Designing a minibinder against a VOC family protein

The target is a VOC family protein from Micrococcales: MSISSVPSSRTALLRDMHHVGYVVDDLEAAVAAAVRTTGAGPFFYSEHVQLGEVTSGGAPATFDHSSAIGQLGDTRVEFMVVHDSAPRTVSENMATPRTPALHHIAWAVDDWDLVVGTLEREGAPSYMQARFGTMHTSYHDATHLFGHHVEVHHRTPDFEAFFNMVRDASLHWDGSDSFRALAL

The starting design is a 70-residue minibinder: MEYVAFYKVYINAYEKIEKGKRFSPEYERFIREMAEEILEKVESGEYETDEEDEELLEVLREIVKILRRR

The two are predicted to dock like this:
Amino acid sequence: MSISSVPSSRTALLRDMHHVGYVVDDLEAAVAAAVRTTGAGPFFYSEHVQLGEVTSGGAPATFDHSSAIGQLGDTRVEFMVVHDSAPRTVSENMATPRTPALHHIAWAVDDWDLVVGTLEREGAPSYMQARFGTMHTSYHDATHLFGHHVEVHHRTPDFEAFFNMVRDASLHWDGSDSFRALAL
Amino acid sequence: MEYVAFYKVYINAYEKIEKGKRFSPEYERFIREMAEEILEKVESGEYETDEEDEELLEVLREIVKILRRR
């Protein structure tokens, strides 16, 4: 009996999980706790991430948040502090009854249009998209499918190089300087 | 410039770096090395450019110049 090692392209759309995202009240406190309990890190942070071409429902939008991301084993952990948005529905989709809270899992994908379109057909349309030139990210309320939100990142060489830096910083890391500045 | 998925990152980083803002050594090295790689590929002809790309190319050259001094 031969079992295919490659599922059909349609069934493998969300294959490469990239990171787990939490909404928190304080980035540095959340990082410190993660370092103490899991050994994740070091974390790289940016306050008030400067997103380009933010849209919601196809119309111009804003999403003001701060972020820290660090390596944990073969995956990454992201902490987000949500400051504000327009329209309010963007930040309302990030709201949780309490913080810290698990909010989303992010996937890195090769075929952006196919993945985003599939989520929309499955009843999880995007509530926010943002661009950095040709790089796209998109947020989806997929709680009816998975019990959490989904973030889709377009996988590009620059995206991969950035996260290789994050992973490389974790190798043989001694736990010092766990909260390191970057600009995103 | 369709080859540069992270172009917004370079513009934002430059605006802060030219004002003297310091970031982690790993990030400063990452940005410098990516800028150097892009400039190298433009010089070799691997990346085709036009008049619309000049602003980004100038920013990349300045990033490399500033960060090499740090």

Every structure and binding effect described here is computed, not measured.

1. Q: What does F6N do in the binder's opening loop? A: It comes out ahead in the prediction. The starting design cannot be placed reliably on the target, whereas this variant can, with N6 against target G133. A smaller, polar side chain may be easier to accommodate beside that loop. F6N becomes the baseline.

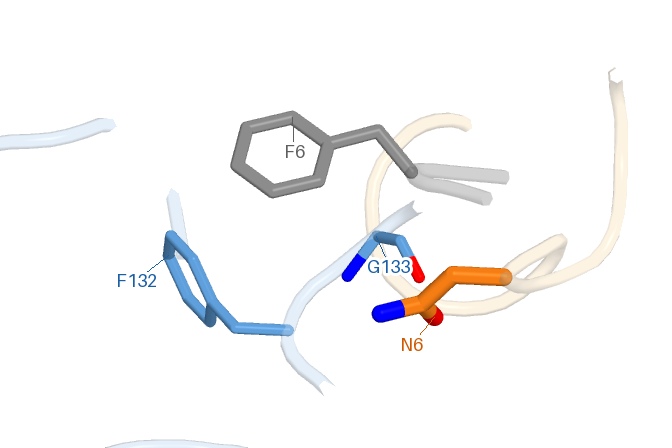
F6N near target F132 and G133, with the old binder overlaid on the new pose; old side chains are gray, new ones orange and target residues blue. Dashes in these pictures mark polar contacts in a single prediction; the discussion ignores those that don't recur across predictions.

2. Q: What about A5G, next door? A: Predicted binding is weaker. A5 has no lasting contact with the target, yet with glycine the pose becomes uncertain. Added backbone flexibility is a possible cause. The baseline stays.

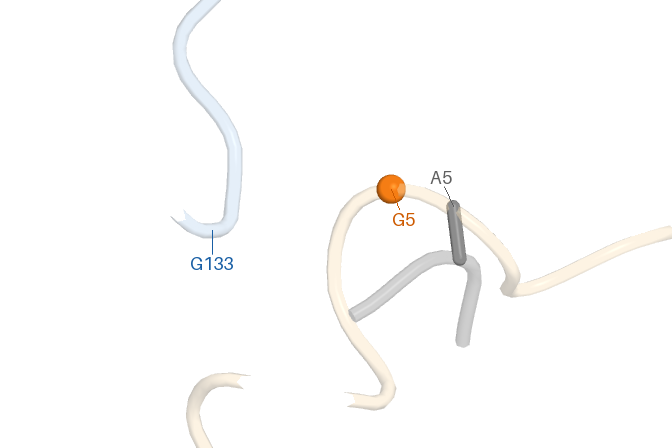
A5G beside target G133.

3. Q: How does K8N fare in helix 1? A: It falls far behind in the prediction, with no reliable pose. K8 makes no steady contact, so the interface offers no explanation. Asparagine favors helices less than lysine does, which may matter.

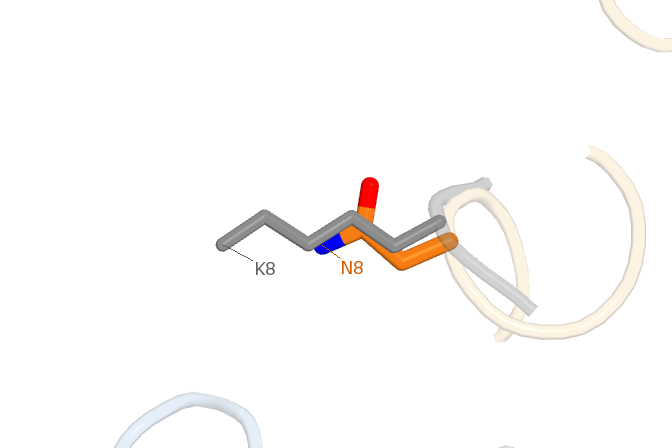
K8N, with no target residue close enough to draw.

4. Q: Suppose helix 2 takes E26S, Y27H and M34Q together? A: The variant is predicted to bind much worse, and its placement is uncertain. In the baseline, E26 rests on target M165 and A169 and forms a salt bridge with R180. Y27 lies against target L182 and A183, hydrogen bonding to the latter's backbone, while M34 meets target D158. Losing both a charge and nonpolar surface could be costly, but the blame cannot be divided.

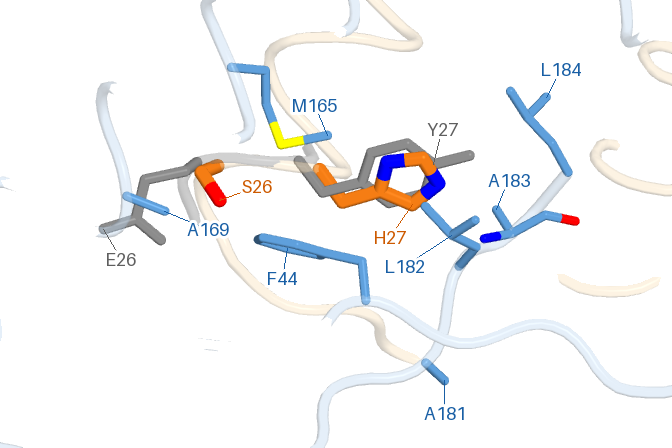
Y27H and E26S near target F44, M165, A169, L182 and A183.

5. Q: What follows from E26D alone? A: Predicted binding is stronger. Aspartate keeps the salt bridge with target R180 and the contact with M165, while trading A169 for F44. The shorter acid may fit this spot more closely, even though binder K16 loses a hydrogen bond to the backbone of target A183. E26D joins F6N in the baseline.

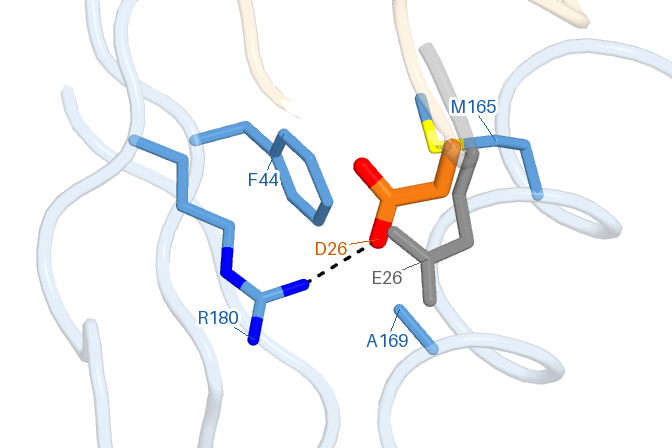
E26D among target F44, M165, A169 and R180.

6. Q: And S24E, D26M and M34L as a set? A: They are expected to hurt badly, leaving no dependable pose. S24, in the loop before helix 2, lies against target R180, and M34 against target D158. Methionine at 26 cannot form a salt bridge, and the new acid at 24 may be no substitute, though none of the mutations is isolated.

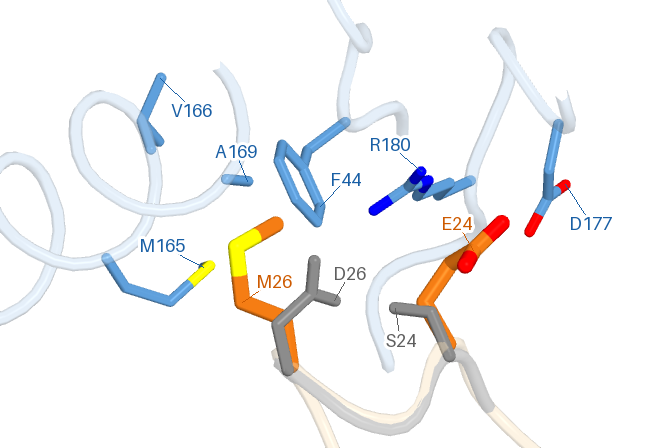
D26M and S24E overlaid on the earlier pose, near target F44, M165 and R180.

7. Q: How does K8N behave now that D26 is present? A: It comes out behind in the prediction. This time a pose survives, with N8 grazing target Q50 where K8 has no steady partner. The contacts do not explain the loss, though poorer helix formation remains plausible.

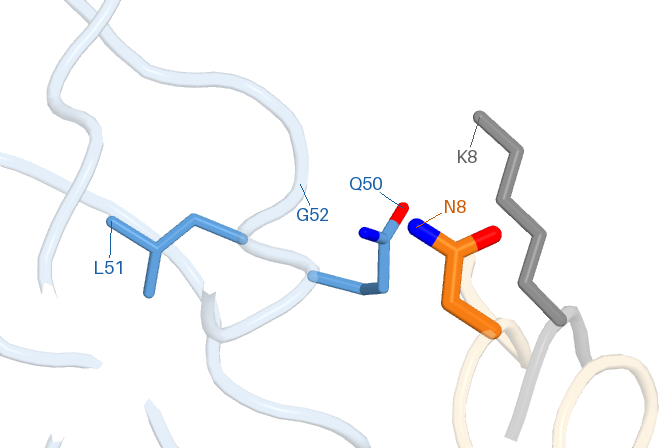
K8N near target Q50, L51 and G52.

8. Q: What if N6F restores the original phenylalanine? A: Predicted binding is much weaker. N6 sits against target G133, and with F6 the pose is again unresolved. In this sequence, the loop may be unable to put a large ring anywhere useful. N6 stays.

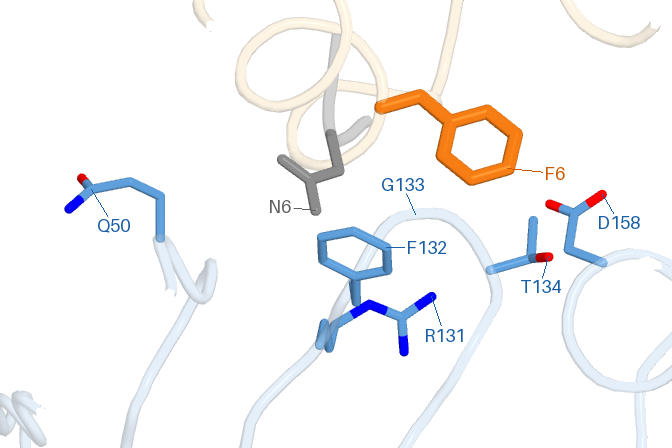
N6F near target F132, G133, T134 and D158.

9. Q: What is the effect of Y27L in helix 2? A: This variant is predicted to bind far worse and cannot be placed with confidence. Y27 covers target L182 and A183 and hydrogen bonds to the A183 backbone. Leucine keeps nonpolar character but has neither ring nor hydroxyl, suggesting that this site needs more than a greasy side chain.

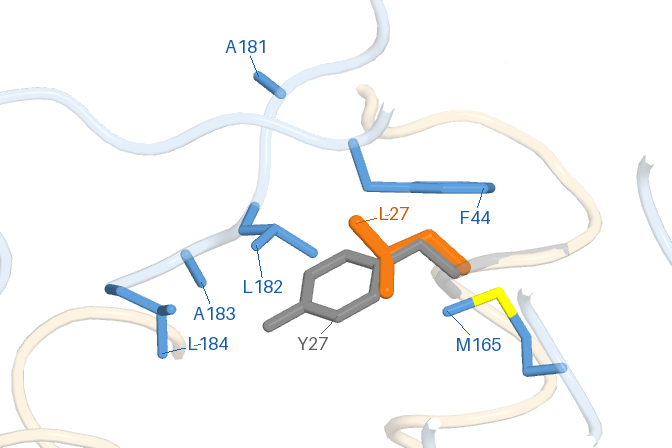
Y27L overlaid on the earlier pose, beside target L182, A183 and L184.

10. Q: How do K16M, F23E and D26W fare together? A: They land far behind in the prediction, without a settled pose. K16 only brushes target A183, but the loop residue F23 lies along target A181, L182 and A183. The variant puts a charge on that nonpolar stretch and replaces the acid facing target R180 with a bulky ring. Either could be damaging.

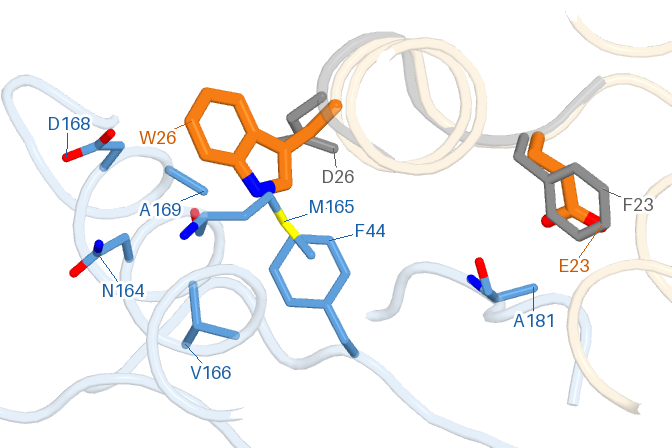
D26W and F23E overlaid on the earlier pose, near target F44, M165, A169 and A181.

11. Q: What about combining E2R, A13L and D26E? A: Predicted binding drops sharply, and the pose is uncertain. E2 has no steady contact, and A13 in helix 1 just reaches target A183, where leucine might crowd. Glutamate at 26 has already supported the salt bridge with target R180, so that reversal seems unlikely to explain the whole loss.

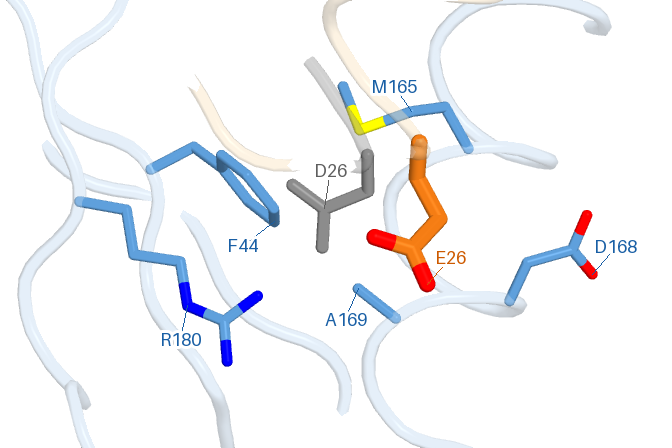
D26E near target F44, M165, A169 and R180.

12. Q: What does N12W do in helix 1? A: It is expected to hurt a great deal, and no reliable placement remains. N12 lightly touches target Q50, A183 and L184. Light contact need not mean spare room, and tryptophan may be too large for the gap.

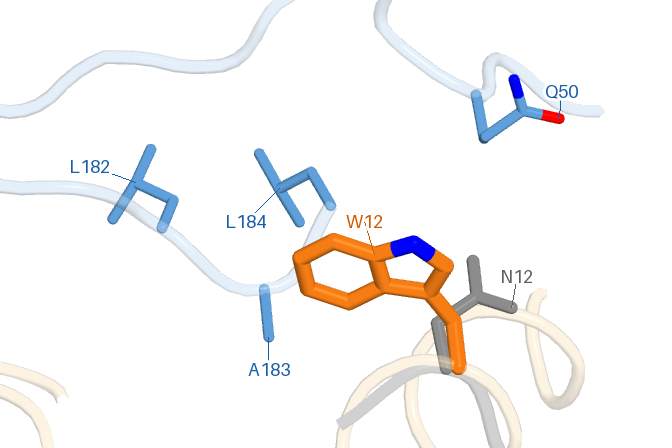
N12W overlaid on the earlier pose, near target Q50, A183 and L184.

13. Q: Where do N6Q, D26T and Y27W leave the design? A: Far behind in the prediction, with its pose in doubt. The mutations lengthen the side chain by target G133, remove the charge paired with target R180, and replace the tyrosine bonded to target A183. Any of these could contribute, and the baseline is unchanged.

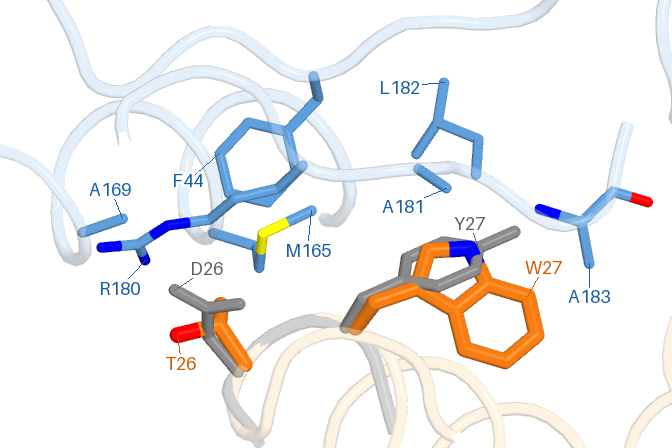
Y27W and D26T overlaid on the earlier pose, near target F44, M165, R180, L182 and A183.

14. Q: What happens with A5G, N6F and, in helix 3, V59A? A: Predicted binding is much stronger. Where A5 only skims target G133, G5 makes backbone-to-backbone hydrogen bonds with target G133, T134 and M135, and its backbone also bonds to target T134 and D158. Position 6 goes from touching target G133 to nestling among F132, M135, D158, F159 and F162. Binder V4 gains a backbone pairing with target T134, as do binder Y7 and K8 with target F132. Position 59 has no steady contact before or after.

A5G and N6F each come out behind when tried singly, so context matters. Glycine plausibly lets the backbone approach closely enough to seat the ring, whose burial in turn steadies the loop. V59A is never tested alone, so its share is unknown. All three enter the baseline.

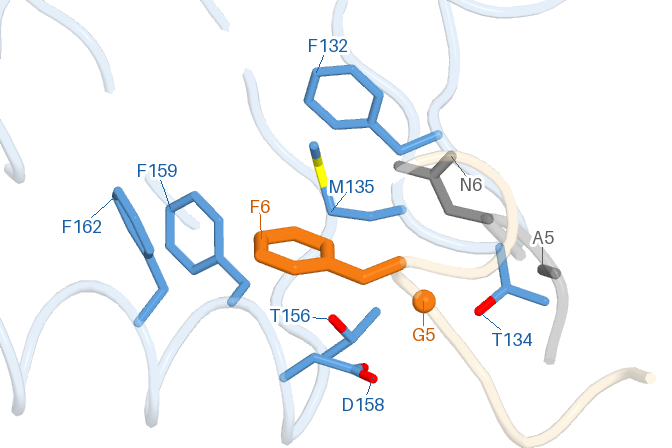
N6F and A5G near target F132, M135, D158, F159 and F162, with the old binder overlaid on the new pose.

15. Q: How does F6L compare? A: The prediction is about level. Leucine keeps target F132, M135, D158 and F159, loses F162, and adds a hydrogen bond from its backbone to D158. Binder K8, Y10 and N12 gain contacts with target L51, D158 and the Q50 backbone, respectively. The pocket seems to accept an aliphatic side chain too, but F6 is kept.

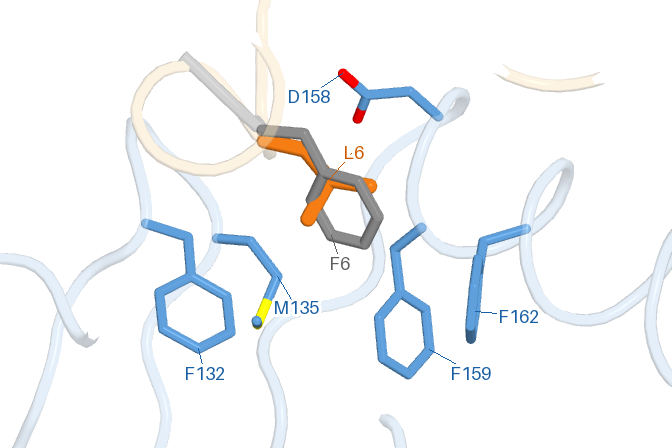
F6L among target F132, M135, D158, F159 and F162.

16. Q: And K8W in helix 1? A: Predicted binding is essentially unchanged. Both residues lie against target G52 and F132 and make the same backbone hydrogen bond with F132. That bond needs no particular side chain, which may explain the tolerance. K8 remains.

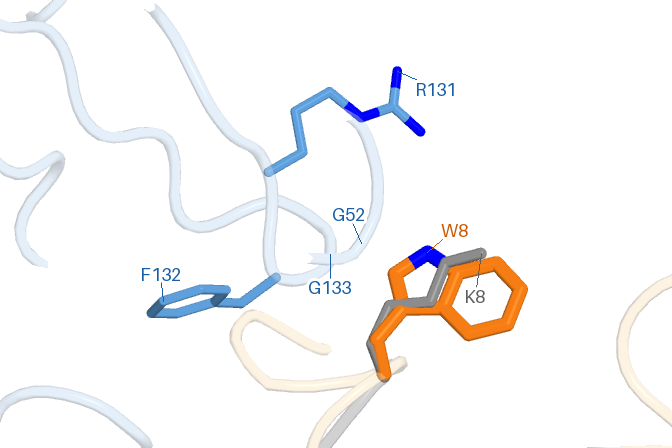
K8W beside target G52 and F132.

17. Q: What comes of N12D? A: The variant is predicted to bind far worse, with no trustworthy pose. N12 now rests on target Q50 and hydrogen bonds to the backbone of L184. Aspartate is similar in size but cannot donate a side-chain hydrogen bond, and its charge may be repelled by the end of the target chain.

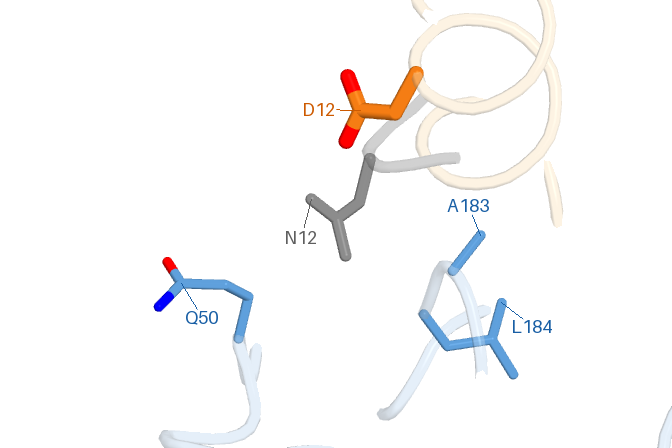
N12D near target Q50, A183 and L184.

18. Q: What do G5R, Y7D and D26Y do together? A: They come out far behind in the prediction, and the pose is unresolved. Arginine may obstruct the close approach of G5 to target G133 through M135. Aspartate might disturb helix 1 where Y7 pairs with the target F132 backbone, and tyrosine gives up the salt bridge to target R180. Their separate effects are unknown.

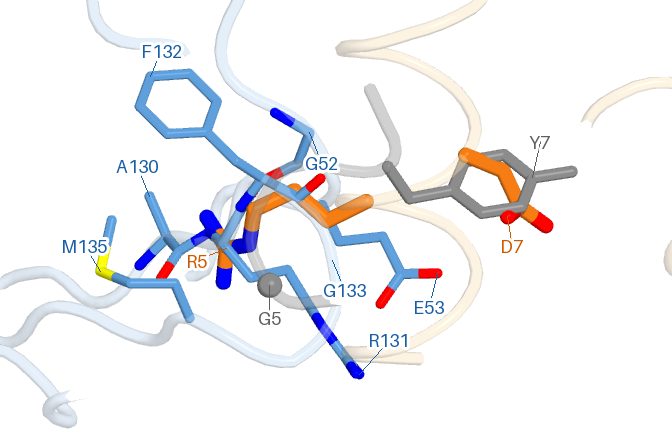
G5R and Y7D overlaid on the earlier pose, near target F132, G133 and M135.

The best design overall is variant 14, predicted to bind far better than the start. With position 6 back at phenylalanine, it differs from the start by A5G, E26D and V59A.

Its sequence is: MEYVGFYKVYINAYEKIEKGKRFSPDYERFIREMAEEILEKVESGEYETDEEDEELLEALREIVKILRRR

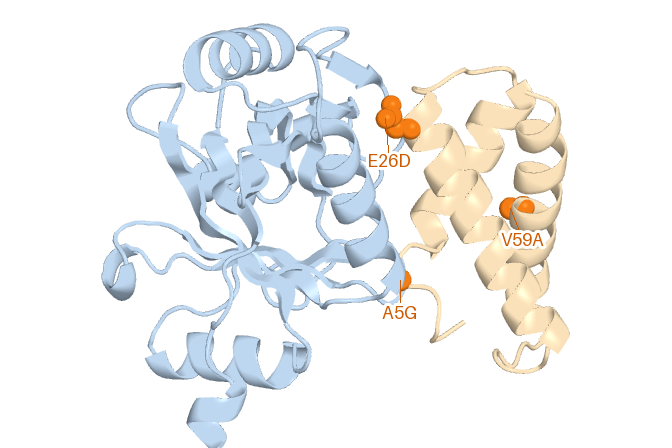
The final complex, with the target pale blue, the binder pale orange and side chains that differ from the start as orange spheres.

What does this target want from a binder? The predictions favor backbone pairing between binder positions 4, 5, 7 and 8 and target F132 through M135. Glycine at 5 goes with phenylalanine or leucine at 6, which occupies the largely nonpolar pocket by target F132, M135 and F159. Position 8 then accepts lysine or tryptophan, and a neutral amide at 12 reaches the target L184 backbone.

Further along, the predictions favor a short acid at 26 facing target R180 and tyrosine at 27 against target L182 and A183. Other modelled contacts are never tested singly: binder V9 with target F132 and L184, F23 with target A181 through A183, S24 with target R180 and A181, F30 with target A161 and F162, and both Y10 and M34 with target D158.

The predictions argue against tryptophan or aspartate at 12, leucine at 27 and, in the earlier baselines, asparagine at 8. Every variant lacking an acid at 26 falls behind, though always alongside other mutations. They also discourage introducing G5 or F6 alone, since the predicted gain appears only when both arrive together, accompanied by V59A.